# Designing a minibinder against a PucR helix-turn-helix protein

The target is the PucR C-terminal helix-turn-helix domain-containing protein from Streptococcus ictaluri.

Target sequence: MFVFDLAERVDDDILSKVDAIYSDYYETLIVFAKENSNYLRTSQKLHIHRNTLSYRLNRIKEETGLDPCLWYQLTRLLYYFSLSYLK

Starting binder: PDDEEEEDEDDEDRKGPRAEAFKKEIGDDEGVSREEIRKVLEDWIEDLKEVLEILKNKDDQDKDGRGLQRLLEDIISDLEYILKILDEED

Every structure and binding outcome here comes from computation, and nothing has been measured.

## Step 1: E25->A/W44->Y/Q61->Y/D78->M

Binder E25 hydrogen-bonds to the target backbone at W71, Y72 and Q73. Binder W44, on helix 2, lies against target Y72, T75, R76 and Y79, while Q61 grazes target Y85 and D78 rests on target W71.

Here's the takeaway for this set: predicted binding holds steady, so the starting design remains the incumbent. The pose shifts, A25 loses the backbone bonds and Y61 has no lasting contact. Y44 hydrogen-bonds to target T75 and the R76 backbone, and M78 stays on target W71. Gains and losses may cancel.

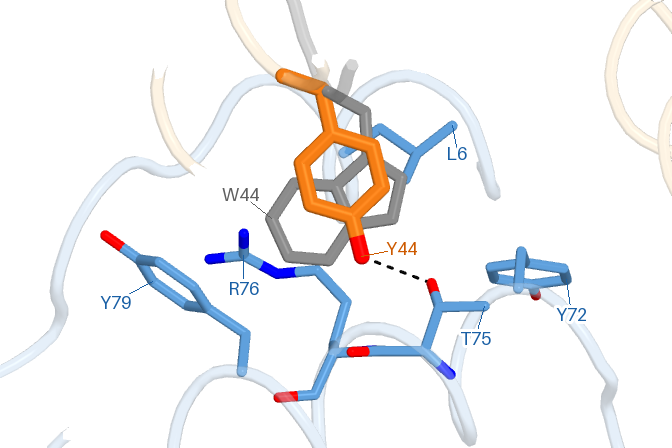
W44->Y, with the old side chain gray, the new one orange, and target L6, Y72, T75, R76 and Y79 blue. Here and below, any dashes link polar atoms that lie close in one sampled model; some don't hold up in repeat predictions, and the text doesn't count them.

## Step 2: W44->F/K58->R/D60->S/L68->K

Binder W44 hydrogen-bonds to target T75, and loop residues K58 and D60 lie by target Y85. On binder helix 3, L68 sits among target I30, F81, S82 and Y85.

Engineered into the incumbent, these replacements sharply loosen predicted binding. No reliable pose emerges. Lysine plausibly pays for burying a charge in a greasy patch, and phenylalanine cannot supply tryptophan's hydrogen bond, but neither effect is isolated.

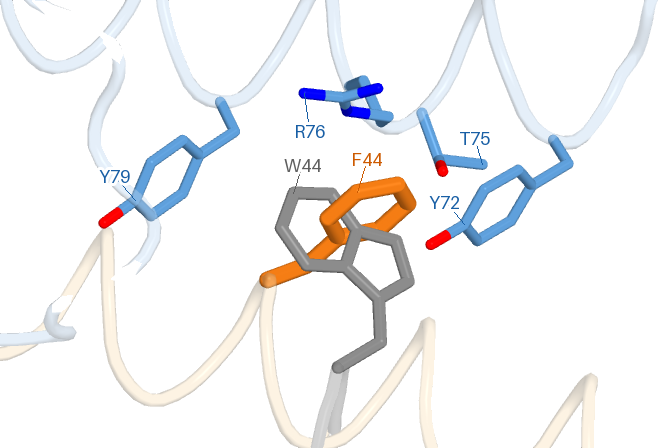
W44->F laid onto the earlier pose, beside target Y72, T75, R76 and Y79.

## Step 3: E30->M/R38->V/D64->E/G67->D

Binder E30 and R38 have no lasting target contacts. On helix 3, D64 hydrogen-bonds to target Y22 and touches Y26 and Y85, while G67 just brushes target K34.

Should the binder carry these replacements, its affinity is expected to rise, and this variant becomes the incumbent. The longer E64 adds a hydrogen bond to target Y26, and D67 meets target I30 and forms a salt bridge with K34. M30 and V38 remain off the interface, so helix 3 is the likelier source of the gain.

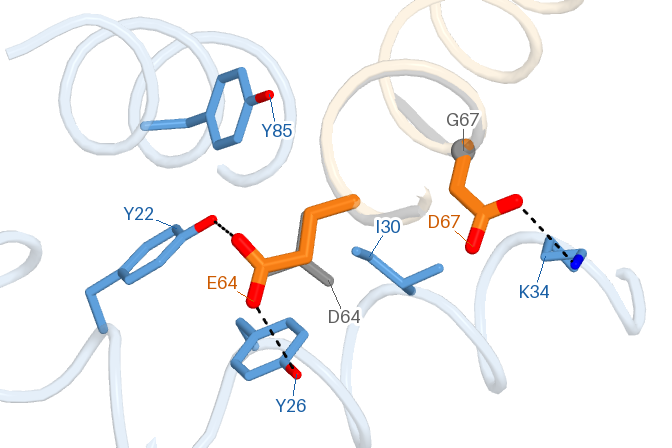
D64->E/G67->D with target Y22, Y26, I30, K34 and Y85.

## Step 4: F22->R/W44->H

On binder helix 1, F22 leans on target W71 and Y72. Binder W44 spans the target helix from Y72 to Y79.

Annotation for the binder: F22->R/W44->H makes it bind better in the prediction, and both replacements carry forward. R22 still touches target W71, and H44 keeps the hydrogen bond to target T75 while giving up Y79. Binder M30 and L41 now reach target Y72, although binder R18 loses its bond to target N36. The smaller ring may let its neighbours settle closer, but the credit belongs to the pair.

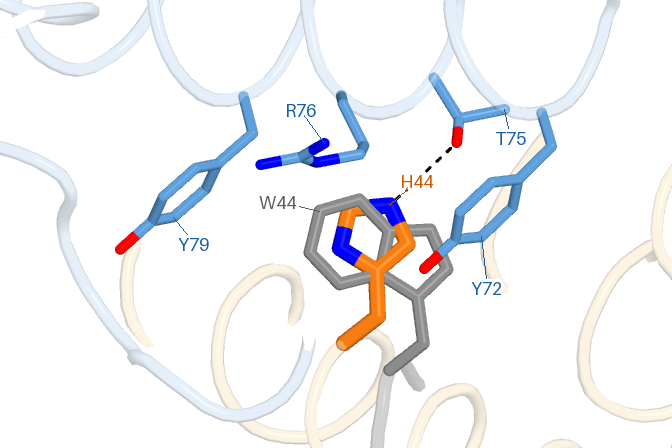
W44->H with target Y72, T75, R76 and Y79.

## Step 5: I26->F/D47->G/K58->R/L72->Y

Binder I26 touches target Y72, and D47 pairs with target R9 while resting on Y79. Binder K58 lies against target Y85 and L86, and L72 skims target L78 and S82.

The takeaway: predicted binding deteriorates badly, and the set is dropped. There is no dependable pose to inspect. Glycine removes a salt bridge and may destabilize helix 2, and the larger aromatics may crowd the interface.

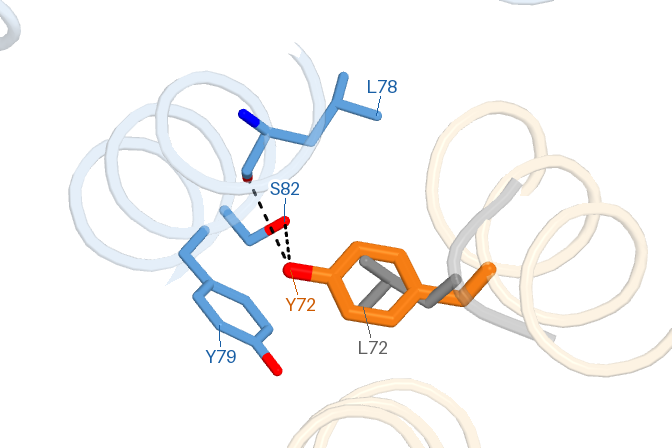
L72->Y with target L78, Y79 and S82.

## Step 6: R22->S/D47->G/D62->S/E64->Y

Binder R22 contacts target W71, and D47 bridges to target R9. Binder D62 hydrogen-bonds to target Y85, as E64 does to target Y22 and Y26.

Built into the incumbent, the combination greatly weakens modelled binding and is discarded. The binder cannot be placed with confidence. Stripping polar contacts from both ends of the interface, again with a glycine in helix 2, is a reasonable explanation.

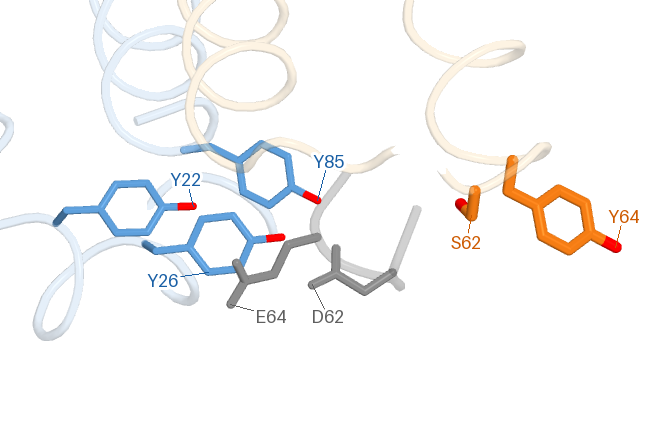
E64->Y/D62->S laid onto the earlier pose, beside target Y22, Y26 and Y85.

## Step 7: D3->E/I75->V

Binder D3 sits in a loop with no stable target contact. I75, on binder helix 3, nestles against target W71, T75 and L78.

Should the binder carry this pair, its predicted affinity holds steady, and the incumbent stays. V75 keeps only target T75, but binder L72 moves onto target L78, which may make up for the missing methyl group.

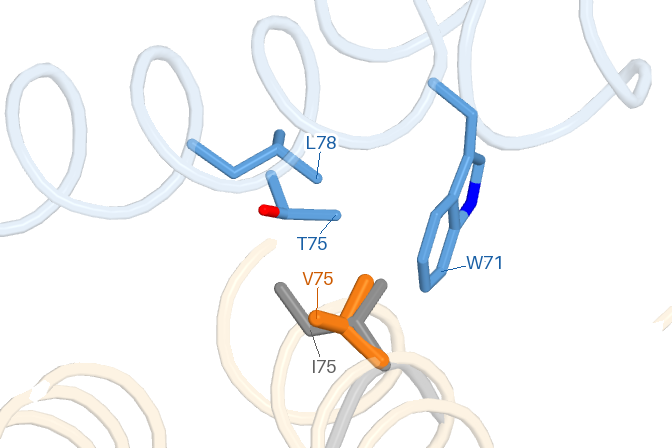
I75->V with target W71, T75 and L78.

## Step 8: D3->E/K58->R

Binder D3 is off the interface, and K58 lies across target Y85 and L86.

The annotation here: D3->E/K58->R is predicted to bind no differently, so it is not kept. R58 retains target L86, and one long, positive side chain apparently serves as well as another. That suggests the losses in steps 2 and 5 come mainly from the other replacements.

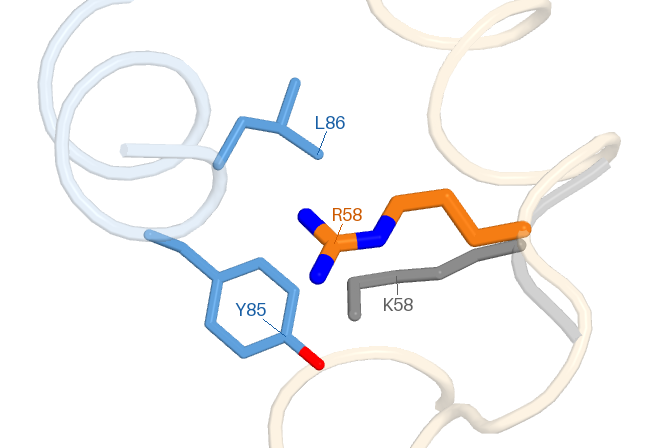
K58->R with target Y85 and L86.

## Step 9: E46->Q/G65->E/D67->N/L79->Q

Binder E46 and D67 form salt bridges with target R9 and K34, respectively. Binder G65 makes a backbone hydrogen bond with target Y85, and L79 covers target W71 and Y72.

Here's the takeaway: computed binding deteriorates steeply, and the incumbent stands. Without a trustworthy pose, only chemistry offers clues. Neutral amides cannot form those salt bridges, and glutamine is probably a poorer partner than leucine for the aromatic rings.

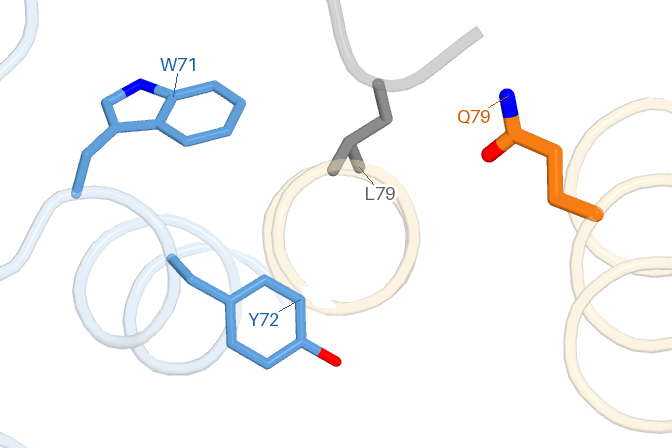
L79->Q laid onto the earlier pose, beside target W71 and Y72.

## Step 10: I54->Q/L55->E/L71->T/L72->D

Binder I54 and L55 meet target L86, with L55 also on target Y85. Binder L71 fits against target I30, A33 and K34, and L72 grazes target L78 and S82.

Engineered into the incumbent, this set drastically loosens predicted binding and is rejected. No convincing pose remains. Each replacement makes a hydrophobic side chain polar or charged, which likely spoils the binding face of helices 2 and 3, and perhaps their packing together.

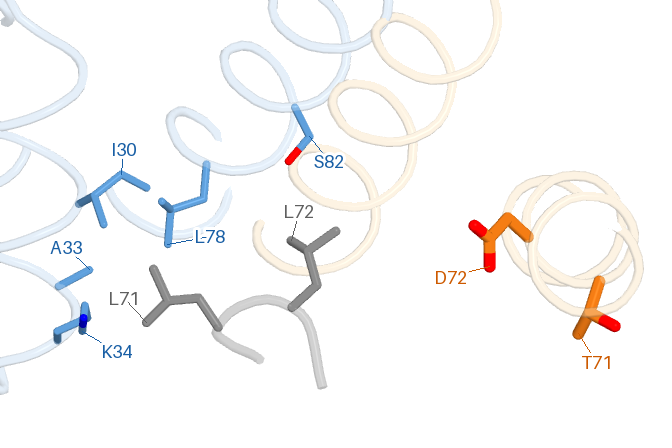
L71->T/L72->D laid onto the earlier pose, beside target I30, A33, K34, L78 and S82.

## Step 11: E25->Q/I75->V

Binder E25 touches target L70 and W71 and hydrogen-bonds to the backbone of W71 and Y72. Binder I75 contacts target W71, T75 and L78.

Should the binder take both replacements, its affinity is expected to stay level, and neither is adopted. Q25 keeps target L70 and the W71 backbone bond, while V75 again touches only target T75. The charge at position 25 therefore seems dispensable.

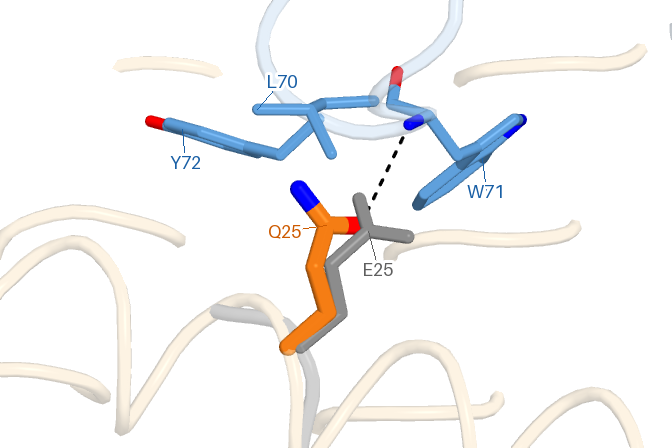
E25->Q with target L70, W71 and Y72.

## Step 12: E64->F/I75->V

Binder E64 hydrogen-bonds with target Y22 and Y26 and rests on Y85. Binder I75 sits by target W71, T75 and L78.

Annotation for this variant: modelled binding is about the same, so the incumbent stays. F64 lies among target Y22, Y26, I30 and Y85, and V75 behaves as before. Aromatic packing in this tyrosine cluster probably offsets the lost hydrogen bonding.

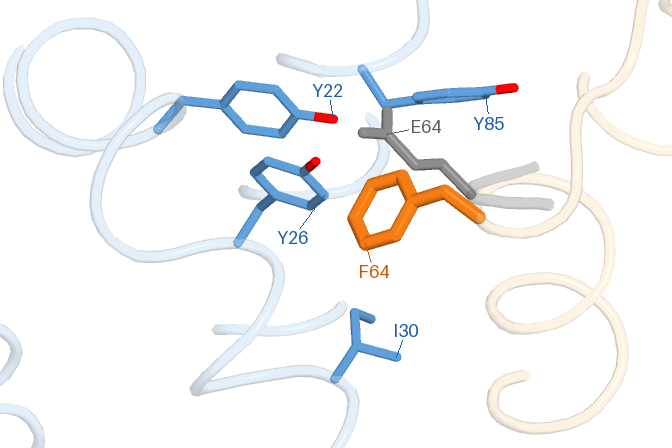
E64->F with target Y22, Y26, I30 and Y85.

## Step 13: E25->M/M30->E/I54->V/L68->I

Binder E25 bonds to the backbone of target W71 and Y72, and M30 touches target Y72. Binder I54 meets target L86, and L68 lies against target Y26, I30 and Y85.

The takeaway for this set: predicted binding deteriorates severely, and it is dropped. The pose moves, E30 has no lasting contact, and binder I26 and L41 leave target Y72. V54 keeps target L86, but I68 trades target Y26 and I30 for S82. A loosened helix 1 and isoleucine's branching near the backbone could both contribute.

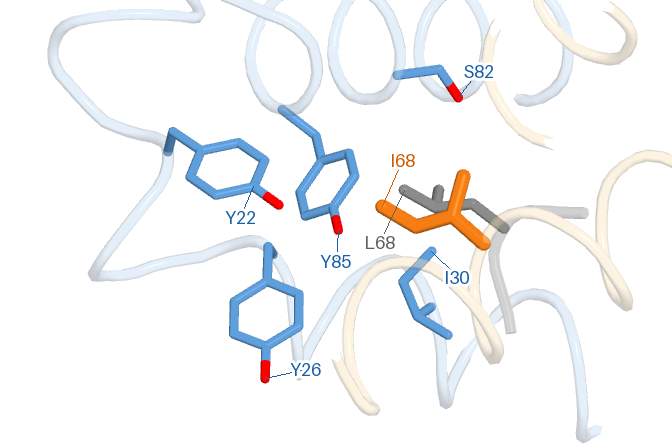
L68->I with target Y22, Y26, I30, S82 and Y85.

## Step 14: E46->K/D78->I

Binder E46 forms a salt bridge with target R9, and D78 rests on target W71.

Introduced into the incumbent, the pair preserves predicted binding and is not carried forward. K46 hardly reaches target R9, I78 stays on target W71, and binder E25 loses its hold on target L70 and W71. The charge reversal may be tolerated because binder D43 and D47 still offer acids to target R9.

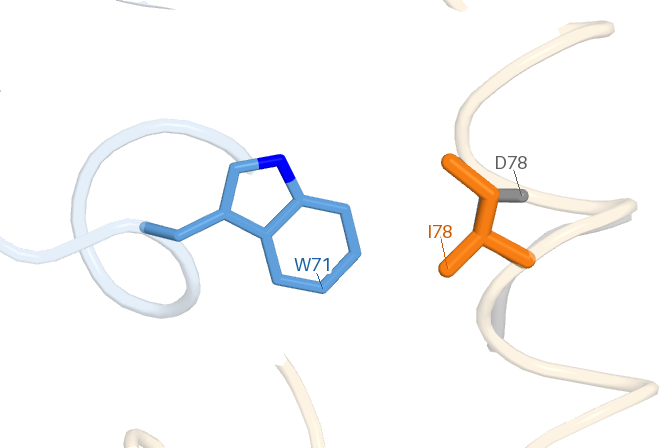
D78->I with target W71.

## Step 15: L41->Y/D62->Q/E64->L/L79->H

Binder L41 touches target Y72, and L79 touches target W71 and Y72. Binder D62 hydrogen-bonds to target Y85, and E64 to target Y22 and Y26.

Should the binder carry these replacements, its computed affinity falls a long way, so the incumbent remains. Y41 and H79 leave target Y72, as does binder M30. Q62 only grazes target Y85, and L64 packs without hydrogen bonds. Since step 12 tolerates a nonpolar residue at 64, the disruption around target Y72 looks more suspect.

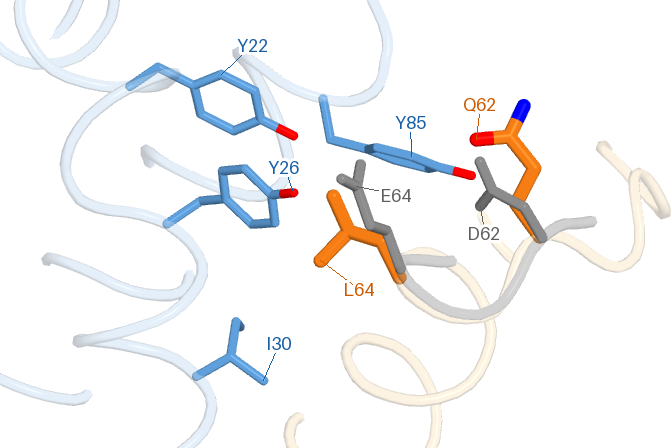
E64->L/D62->Q with target Y22, Y26, I30 and Y85.

## Step 16: H44->N/D47->A/V51->I/L68->I

Binder H44 hydrogen-bonds to target T75, and D47 pairs with target R9. Binder V51 touches target Y79 and L83, and L68 meets target Y26, I30 and Y85.

The annotation: this set is predicted to bind far worse, and it is discarded. N44 turns to the backbone of target F4 and L6, binder positions 46 and 47 lose their salt bridges, and I68 again leaves target Y26 and I30. I51 adds target S82 and L86, apparently too little to compensate.

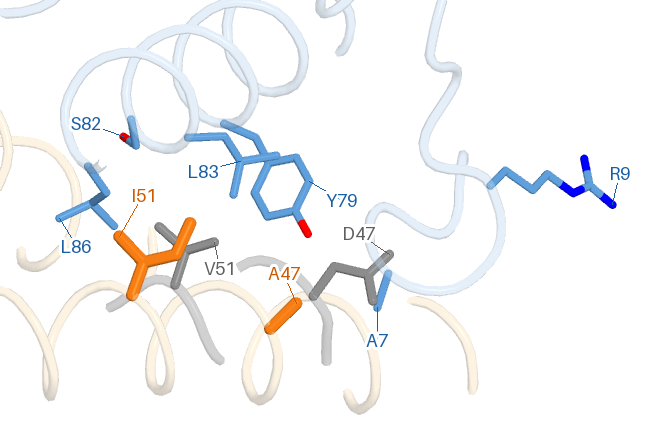
V51->I/D47->A with target A7, R9, Y79, S82, L83 and L86.

## Step 17: M30->Y/D67->R

Binder M30 rests on target Y72. Binder D67 touches target I30 and forms a salt bridge with K34.

Engineered into the incumbent, M30->Y/D67->R greatly loosens modelled binding and is rejected. R67 pairs with target E27 in a shifted pose, Y30 finds no steady partner, and binder E25 loses its backbone bonds. Repulsion from target K34 may displace the binder, though the bulkier Y30 could share the blame.

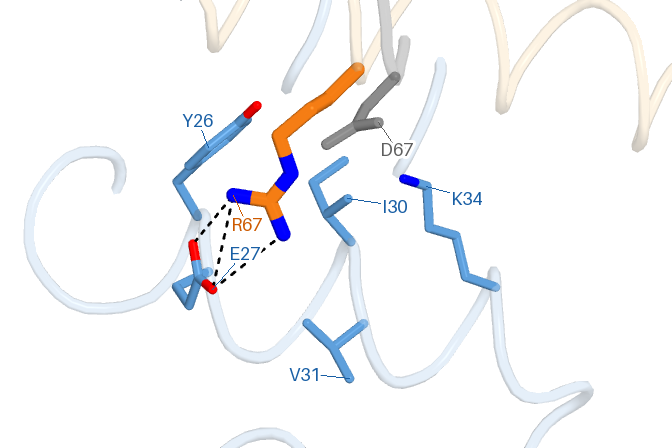
D67->R with target Y26, E27, I30, V31 and K34.

## Step 18: E25->Q/D43->E/V51->A/Y81->V

Binder E25 bonds to the backbone of target W71 and Y72, and D43 pairs with target R9. Binder V51 touches target Y79 and L83, while binder Y81 has no lasting contact.

Here's the takeaway: predicted binding deteriorates heavily, and the incumbent stays. The pose shifts, E43 loses target R9, A51 loses target L83, and binder I26 and L41 leave target Y72. Q25 still touches target W71 and is tolerated in step 11, so the other replacements are likelier causes.

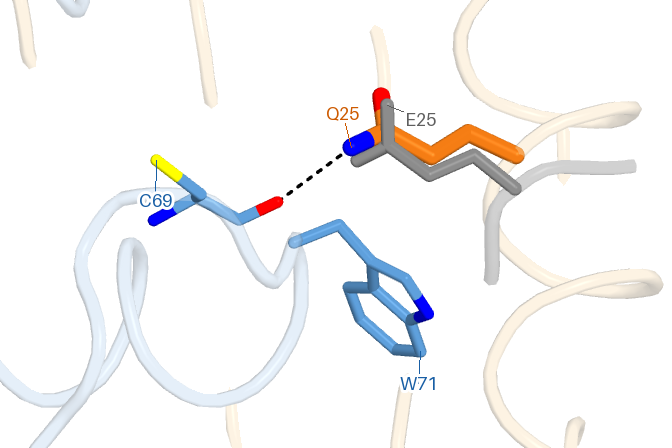
E25->Q, with the old binder laid onto the new pose, beside target C69 and W71.

## What this target wants from a binder

The best design is the one from step 4, carrying F22->R/E30->M/R38->V/W44->H/D64->E/G67->D. Its predicted binding is far better than that of the starting design, and its interface is modelled with confidence.

Final binder: PDDEEEEDEDDEDRKGPRAEARKKEIGDDMGVSREEIVKVLEDHIEDLKEVLEILKNKDDQDKEGRDLQRLLEDIISDLEYILKILDEED

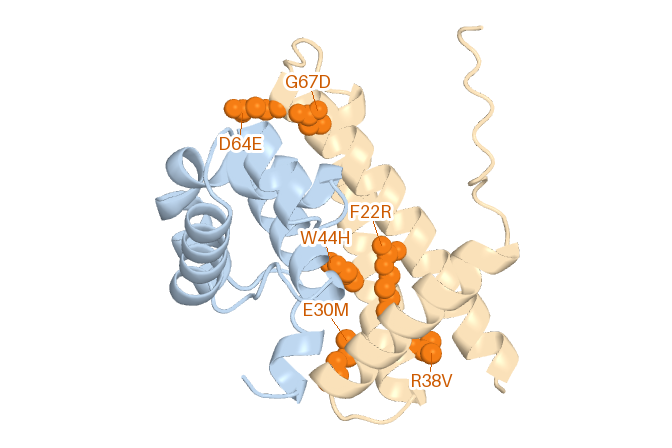
The final complex, with the target pale blue, the binder pale orange, and side chains that differ from the start as orange spheres.

The predictions favor a hydrophobic face with polar anchors at its edges. Binder I26, M30, L41 and L79 surround target Y72, while binder L48, V51, I54 and L55 follow the target helix from Y79 to L86. Binder L68 and L71 cover target I30. At position 44, the best design uses histidine, introduced alongside R22, as a compact ring that hydrogen-bonds to target T75. Aspartates are favored at binder 43 and 47, facing target R9, and at 67, facing target K34. Binder position 64 accepts glutamate or phenylalanine against the target's tyrosines, and positions 46, 58, 75 and 78 allow some variation.

The large losses all come from combined replacements, so individual blame remains an inference. Still, the predictions argue against polar or charged residues on the hydrophobic face, replacing binder L68, removing the acid at 47, and putting a positive charge at 67.